# Mutations in a minibinder against a DUF86 domain-containing protein

The target was a bacterial DUF86 domain-containing protein.

Target sequence: MKSIQKKILTVEERIKRLKHLAQTLNSFEAYVSSARDKDVAERNIQVAIESCLDIGKILIAIHHLKEPSDNKGVFMVLAESGIIETALLKFLIPMAGTRNVLVHGYDRIDDALIYGIIQKHLPDFEQFIEQVRSHESLDGE

Starting binder sequence: MTRYARLVEELREILGPIEPVDYLRLLIMSSDNFEEAFSNVIAALDRFAEENPSIAEILDNPETRARLERIRKALAAEPGDDQ

This is the structural model for those sequences.
């Protein structure tokens, strides 16, 4: 299952970049004022979200789980199957429901949303990856 | 029920089913405090109205704007919010 491992590494790489960015930002105003930082944040979040959804779809196929009807269903099925904790759904469900805005980019995404994700929700991405690795016995990296 | 959860519930009632409530929930979760969350929500609704005629029609109704202001006042009136 090299494709799931590749997706996991992609999420980890993008989260690492976002953590570095978060360490260099002093304020929301500094973020809003930097077109470069906004581009970096938006791009890496978009890739991380899409990769998390792809991981979920691969796991559903591998384990022959119930086919979901939408992106929110992907994470709900993983939690029902014990691959991830239900506590992660607090973040994953709204993220999945917002995916089209965050990935395909309507005209504008609120800067407050992107800034808040990099300040408060990077651990949620990490917990998702950790639980997938543990369930799939990929701890050796 | 937290102020944030109550705000999401009120927005769901105002916007109806399937609207951008998940986006607004994520935005609220990503805000530092209630006043910031509410301000961010209002800005997002104005932006959605530019792209979505159904949302624009809802927000054009002055009763909707008044309802949002009553919600802001009611939820902001918790202890320690006096300025």
């Amino acid at each position: 299952m090299k494709s799931i491992q590749k997706k996991i590494l992609t999420v980890e790489e993008r989260i690492k970049r976002l953590k570095h960015l978060a360490q260099t930002l002093n304020s929301f105003e500094a973020y809003v004022s930097s077109a470069r930082d906004k581009d970096v944040a938006e791009r890496n979040i978009q890739v991380a979200i899409e990769s998390c959804l792809d991981i979920g779809k691969i796991l559903i196929a591998i384990h022959h789980l119930k086919e979901p009807s939408d992106n929110k269903g992907v994470f709900m099925v993983l939690a029902e199957s014990g691959i991830i904790e239900t506590a992660l759904l607090k973040f994953l469900i709204p993220m999945a429901g917002t995916r089209n805005v965050l990935v395909h980019g309507y005209d504008r995404i609120d800067d407050a949303l992107i800034y808040g994700i990099i300040q408060k929700h990077l651990p949620d991405f990490e917990q998702f990856i950790e639980q997938v690795r543990s369930h799939e016995s990929l701890d050796g990296e | 029920m937290t102020r944030y959860a109550r705000l999401v519930e009120e927005l769901r009632e105002i916007l109806g089913p399937i609207e951008p409530v998940d986006y607004l929930r994520l935005l609220i979760m990503s805000s530092d405090n209630f006043e910031e969350a509410f301000s961010n929500v209002i800005a997002a609704l104005d932006r959605f109205a530019e792209e979505n005629p159904s949302i624009a029609e809802i927000l054009d109704n002055p009763e909707t704007r008044a309802r949002l202001e009553r919600i802001r006042k009611a939820l902001a009136a918790e202890p320690g919010d006096d300025q």

All structures and binding effects described here were computed, and none was measured.

## Design 1: Arg25Gln

With Arg25Gln, the predicted affinity of the binder for the target rose. Both side chains, on the binder's second helix, rested against target Pro94. Elsewhere, binder Met29 gained contact with target Phe91, while binder Arg47 and Glu50 lost polar interactions with target Arg108. Removing a positive charge near target Lys90 may have helped. This design became the baseline, the best so far and the parent of the next.

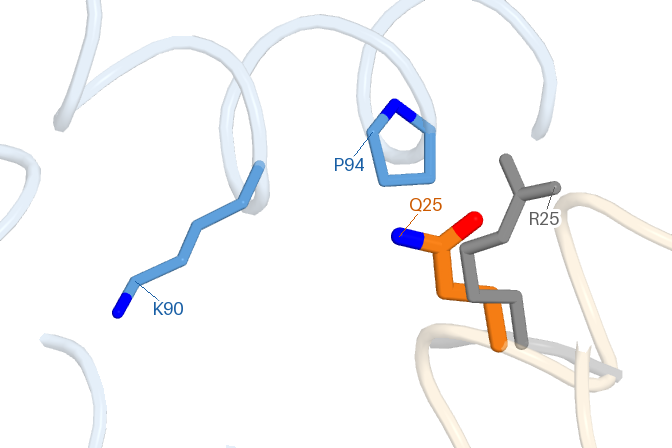
Arg25Gln beside target Lys90 and Pro94, with the old side chain in gray, the new one in orange and target residues in blue. Each close-up shows one of several predicted models, with close polar atoms joined by dashes; the description keeps to bonds found in a majority of the models.

## Design 2: Gln25Lys

What Gln25Lys did to predicted binding was weaken it greatly. Glutamine had lain against target Pro94, but the lysine variant could not be placed reliably on the target. Repulsion from target Lys90 is plausible, though charge alone cannot explain why lysine was less well tolerated than arginine. Gln25 was kept.

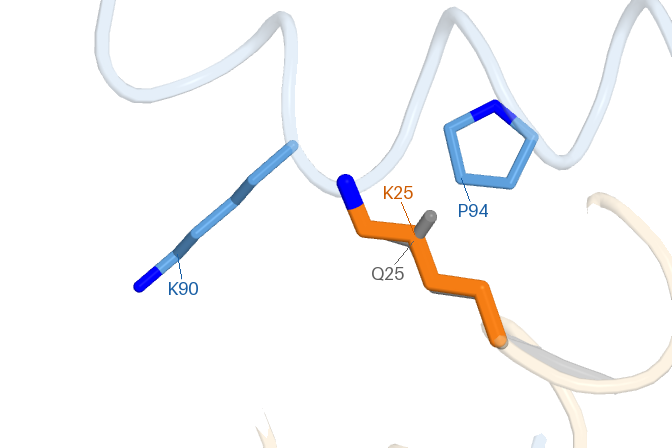
Gln25Lys with target Lys90 and Pro94.

## Design 3: Asp22Asn

With Asp22Asn, the binder was expected to bind less tightly. This second-helix position still touched target Pro94 and Gly97, but its salt bridge to target Lys72 disappeared. Because asparagine is similar in shape to aspartate but neutral, the comparison suggests that the charge mattered. Asp22 stayed.

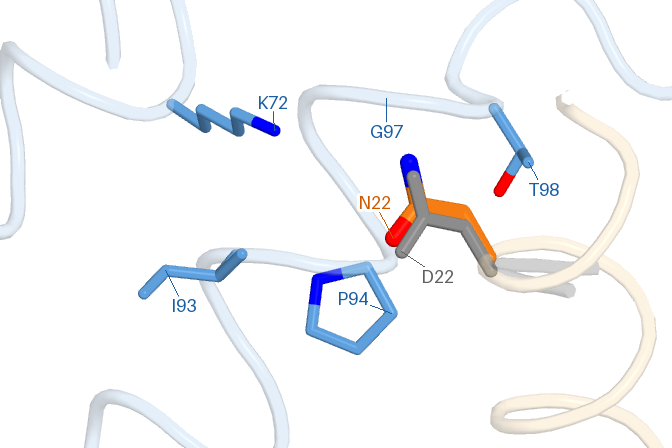
Asp22Asn near target Lys72, Pro94 and Gly97.

## Design 4: Leu26Thr

In essence, Leu26Thr sharply reduced modelled binding. Leucine had extended from the second helix into a largely nonpolar patch formed by target Phe91, Pro94, Met95 and Thr98. With threonine, no dependable binding arrangement emerged. Its short, polar side chain probably filled the patch poorly, and the baseline kept leucine.

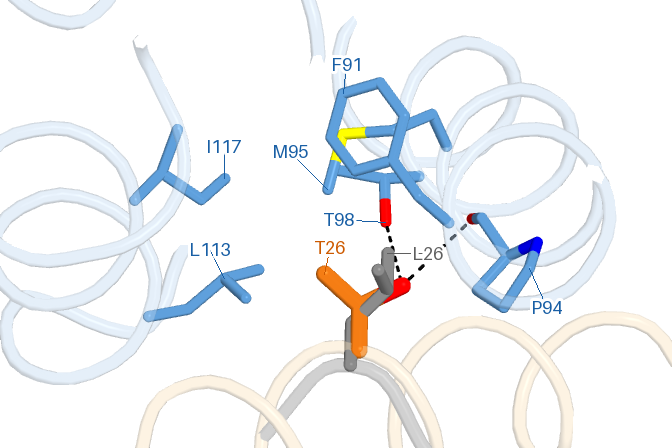
Leu26Thr among target Phe91, Pro94, Met95 and Thr98.

## Design 5: Ala44Gly

As for Ala44Gly, the binder ended up binding better in the prediction. Alanine and glycine alike only grazed target Ile109 from the third helix, but nearby binder Arg47 gained packing against target Ile109 and Asp110. Removing the methyl group may have let the helix settle differently. Gly44 entered the baseline.

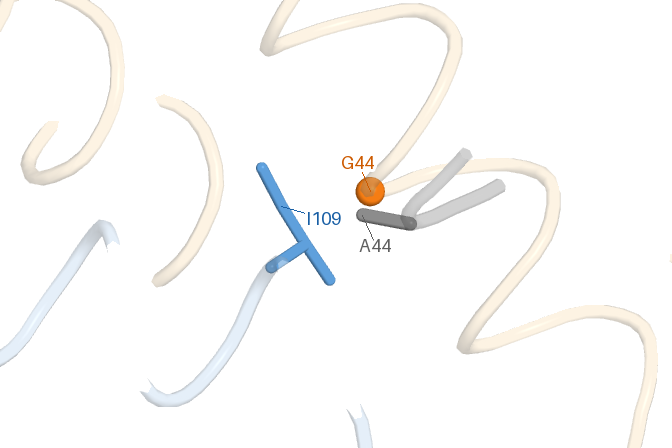
Ala44Gly beside target Ile109.

## Design 6: Glu19His

For binding to the target, Glu19His was predicted to be harmful. Glutamate, at the start of the second helix, had brushed target Gly97, Thr98 and Val101, whereas histidine made no persistent contact. A hydrogen bond that the baseline made from binder Gln25 to the backbone of target Lys90 also vanished, so the effect may have been indirect. Glu19 remained.

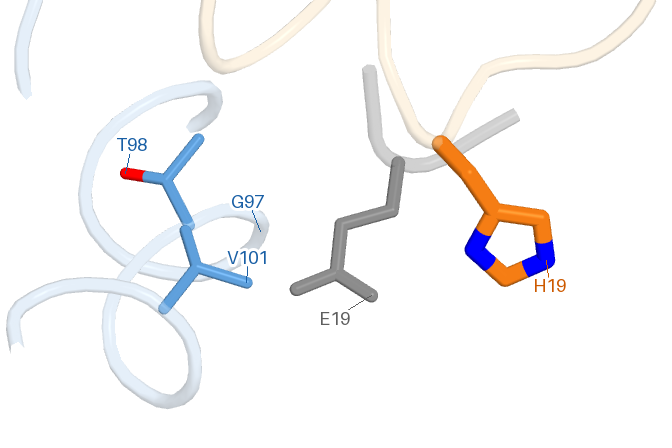
Glu19His with target Gly97, Thr98 and Val101.

## Design 7: Ala5Asp + Ile18Gly

With Ala5Asp + Ile18Gly, the computed affinity rose. Ala5, on the first helix, had no lasting contact with the target, but aspartate formed a salt bridge with target Lys90. Binder loop position 18 made no stable contact before or after. Binder Glu19 and Ser30 gained packing on target Thr98 and Leu113, respectively, while binder Arg47 lost its packing on target Asp110. The salt bridge is an attractive explanation, but neither mutation was tested alone. Both were carried forward.

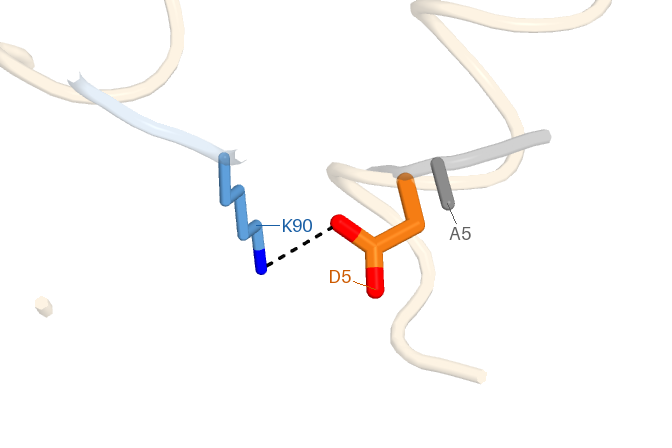
Ala5Asp beside target Lys90.

## Design 8: Leu26Ala

The effect of Leu26Ala was to weaken predicted binding severely. Alanine reached only target Pro94, giving up target Phe91, Met95 and Thr98, and binder Asp22 lost its packing on target Pro94 and Gly97. Alanine is nonpolar and suits helices, so missing side-chain volume was the likely cause. The baseline was unchanged.

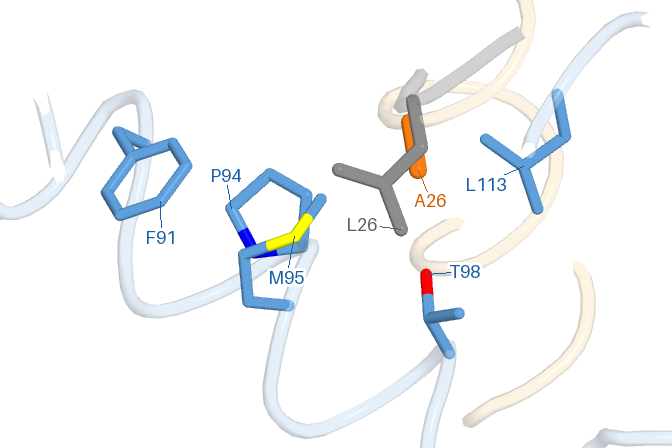
Leu26Ala among target Phe91, Pro94, Met95 and Thr98.

## Design 9: Tyr23Leu

With Tyr23Leu, the binder was expected to bind far less tightly. From the second helix, tyrosine had lain against target Val101 and Leu113 and hydrogen-bonded to both the backbone and side chain of target Asp110. Leucine, whose side chain cannot form hydrogen bonds, touched only target Thr98. New packing by binder Leu26 and Leu27 apparently did not compensate, and Tyr23 was retained.

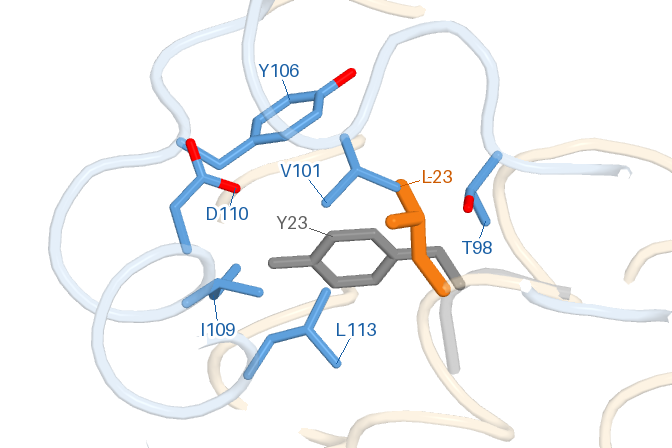
Tyr23Leu near target Thr98, Val101, Asp110 and Leu113.

## Design 10: Gln25Tyr

What Gln25Tyr did, in short, was reduce modelled binding. Tyrosine kept the contact with target Pro94 and leaned on target Lys90, but lost glutamine's hydrogen bond to that lysine's backbone. The added packing seems to have been a poor exchange for this bond. The baseline kept Gln25.

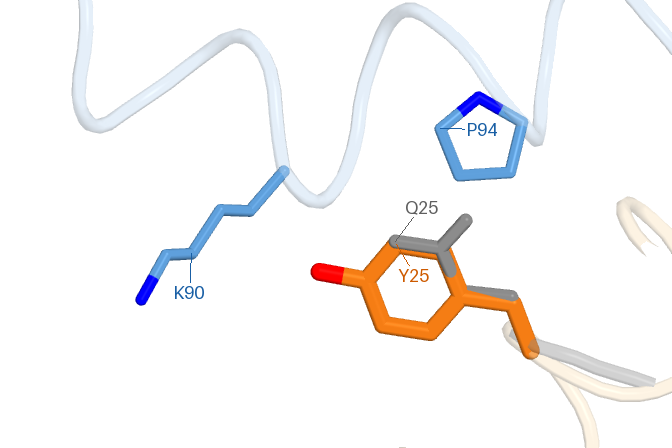
Gln25Tyr with target Lys90 and Pro94.

## Design 11: Asp5Gln + Met29Tyr

As for Asp5Gln + Met29Tyr, the binder ended up with much worse predicted binding. Neutral Gln5 lost the salt bridge to target Lys90. On the second helix, Tyr29 preserved methionine's contact with target Lys90 and its backbone hydrogen bond to target His121, but not its packing against target Phe91 and His121. The backbone of binder Gln83 also lost its hydrogen bond to target Lys120. The effects of the mutations could not be separated, and neither was kept.

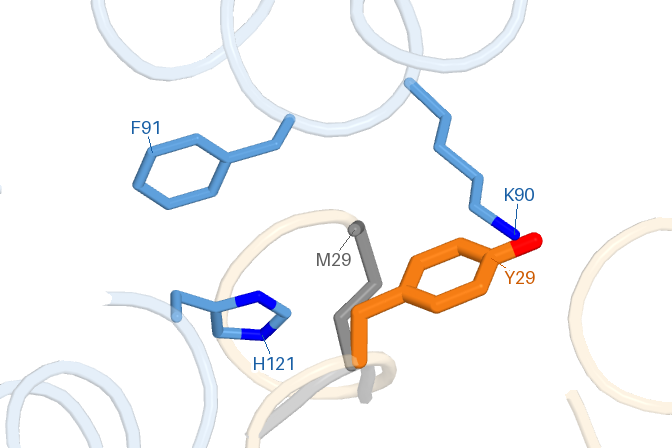
Met29Tyr near target Lys90, Phe91 and His121.

## Design 12: Gln25Leu + Leu26Asn

For predicted binding, Gln25Leu + Leu26Asn was very harmful. No trustworthy model of the complex was obtained, so the new contacts are unknown. The pair removed the amide that had bonded to the backbone of target Lys90 and put a polar group where leucine had met target Phe91 and Met95. Either could have contributed, and both were discarded.

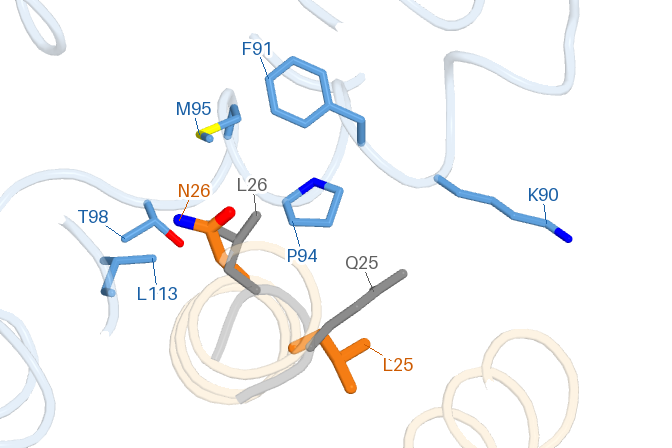
Gln25Leu + Leu26Asn with target Lys90, Phe91, Pro94 and Met95.

## Design 13: Leu27Glu

With Leu27Glu, the predicted affinity fell. Leucine on the second helix had touched target Leu113, whereas glutamate placed its negative charge beside target Asp110. Binder Tyr23 lost its hydrogen bond to that aspartate's side chain, and binder Arg47 lost its salt bridges to target Asp107 and Asp110. Repulsion probably disturbed this network, outweighing new interactions with target Arg108. Leu27 stayed.

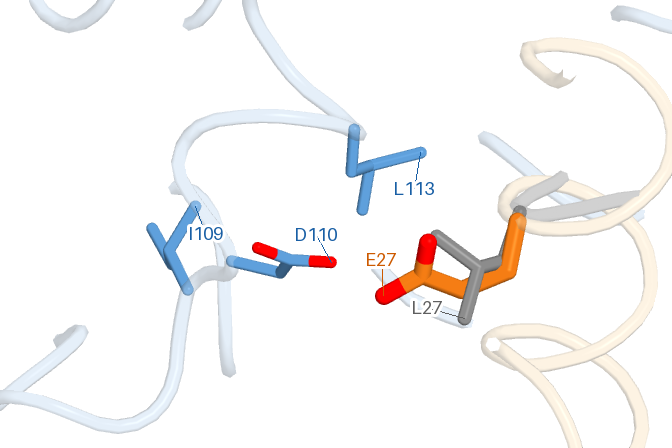
Leu27Glu near target Ile109, Asp110 and Leu113.

## Design 14: Asp5Asn + Arg47Glu

What Asp5Asn + Arg47Glu did to computed binding was weaken it. Asn5 only brushed target Lys90, where aspartate had formed a salt bridge. On the third helix, Glu47 lay against target Ile109 and gave up arginine's salt bridges to target Asp107 and Asp110. Each mutation removed a complementary charge, so the loss could not be assigned to either alone. Neither entered the baseline.

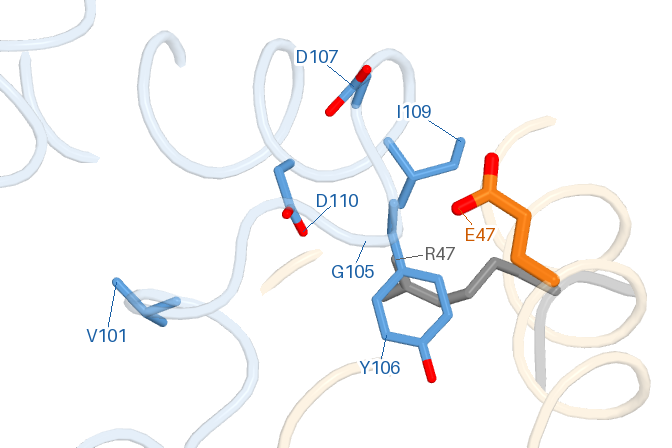
Arg47Glu with target Asp107, Ile109 and Asp110.

## Design 15: Glu19His + Leu26Val

With Glu19His + Leu26Val, the binder was expected to bind much less tightly. His19 exchanged packing on target Thr98 and Val101 for a glancing contact with target Tyr106. Val26 retained target Pro94 and Met95, but traded target Phe91 and Thr98 for Leu113 and Ile117. Glu19His alone had cost less on an earlier baseline, which suggests, without proving, that the shorter valine added to the loss. Both were dropped.

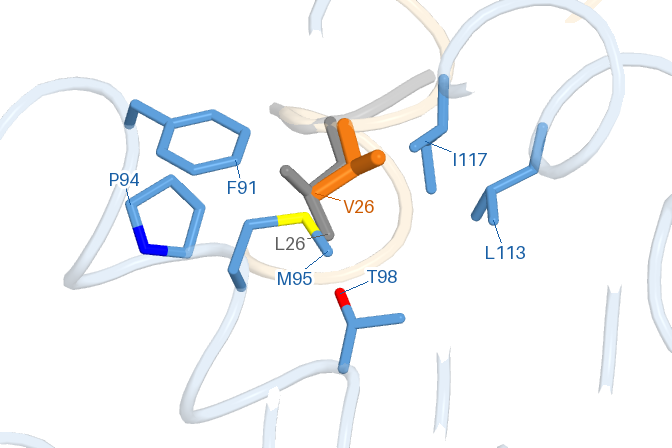
Leu26Val among target Phe91, Pro94, Met95, Thr98, Leu113 and Ile117.

## Design 16: Ala43Val + Gly44Ala

Taken together, Ala43Val + Gly44Ala boosted predicted binding. On the third helix, Val43 packed against target Ile109, which alanine had scarcely reached, while the restored Ala44 only grazed it, as glycine had. Binder Leu26 gained contact with target Leu113, and binder Ser30 hydrogen-bonded to that residue's backbone, although binder Asp22 lost touch with target Gly97. Better nonpolar coverage of target Ile109 is a reasonable explanation, but valine was not tested alone. Both mutations joined the baseline.

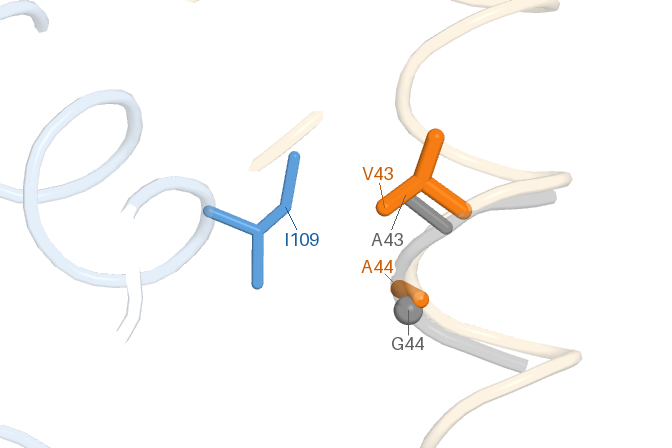
Ala43Val + Gly44Ala beside target Ile109.

## Design 17: Leu26Phe

As for Leu26Phe, the binder ended up binding worse in the model. Phenylalanine kept all of leucine's partners and also reached target Ile117. However, binder Glu19 lost its packing on target Thr98, binder Asp22 shifted from target Pro94 to Gly97, and binder Gln25 lost its bond to the backbone of target Lys90. The larger ring may have displaced its neighbors. Leu26 remained.

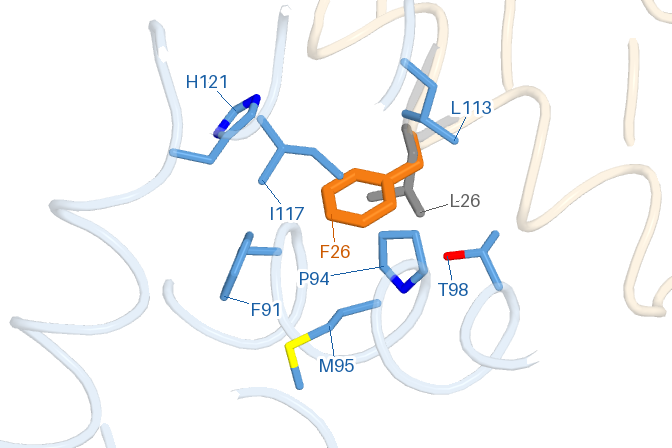
Leu26Phe among target Phe91, Met95, Leu113 and Ile117.

## Design 18: Leu26Trp

For binding to the target, Leu26Trp was predicted to be strongly detrimental. Tryptophan reached target Ile49 and Ile117, lost target Thr98 and kept leucine's other partners. These contacts do not explain so large a loss, though the bulky indole may have strained the fit. The baseline again kept leucine.

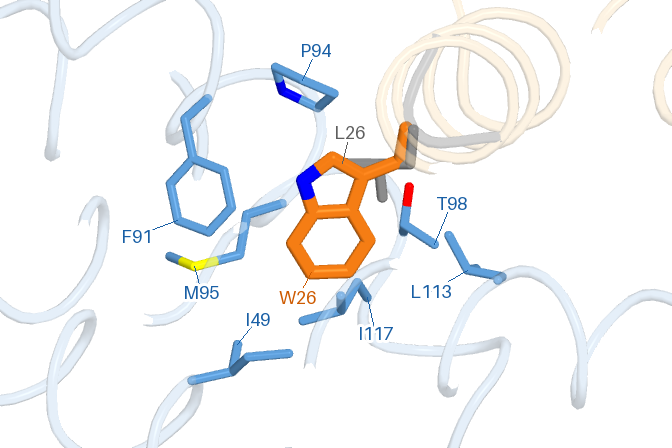
Leu26Trp with target Ile49, Phe91, Met95, Thr98 and Ile117.

## Design 19: Asp22Ile + Tyr23Asp

With Asp22Ile + Tyr23Asp, the predicted affinity fell steeply. The binder found no convincing position on the target. Isoleucine could not preserve the salt bridge to target Lys72, and aspartate replaced the tyrosine ring with a negative charge that target Asp110 might repel. Their separate contributions were unresolved, and neither was kept.

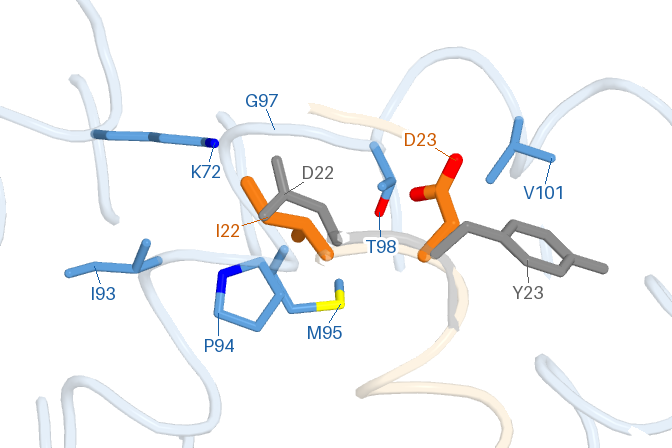
Asp22Ile + Tyr23Asp, superimposed on the earlier design's pose, with target Lys72, Pro94, Thr98 and Val101.

## The final design and what the target favors

Design 16 was the best overall, with a confidently modelled interface and far better predicted binding than the starting design. It carried Ala5Asp + Ile18Gly + Arg25Gln + Ala43Val, position 44 having returned to alanine.

Final binder sequence: MTRYDRLVEELREILGPGEPVDYLQLLIMSSDNFEEAFSNVIVALDRFAEENPSIAEILDNPETRARLERIRKALAAEPGDDQ

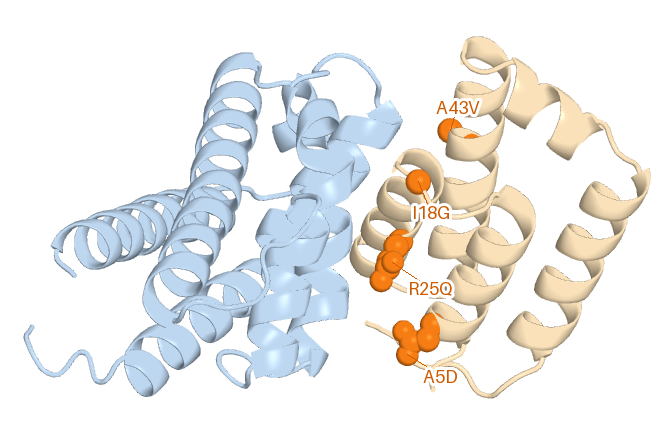
The final complex, with the target in pale blue, the binder in pale orange and the side chains that differ from the start as orange spheres.

The predictions favored an interface built on the binder's second helix. At its center, leucine at position 26 fitted the patch of target Phe91, Pro94, Met95, Thr98 and Leu113, and tyrosine at 23 combined ring packing with hydrogen bonds to target Asp110. Nonpolar binder Leu27 and Met29 extended this surface, neutral glutamine at 25 bonded to the target backbone, and valine at 43 covered target Ile109 from the third helix.

Around this core, the favored designs matched the target's charges: binder Asp5 faced target Lys90, binder Asp22 faced target Lys72, and binder Arg47 faced target Asp107 and Asp110. The predictions argued against removing these charges, placing an acid at binder position 27, or using histidine at 19 or a positive or aromatic side chain at 25. Above all, they disfavored losing the binder's Tyr23 or replacing its Leu26 with a smaller, more polar or bulkier residue.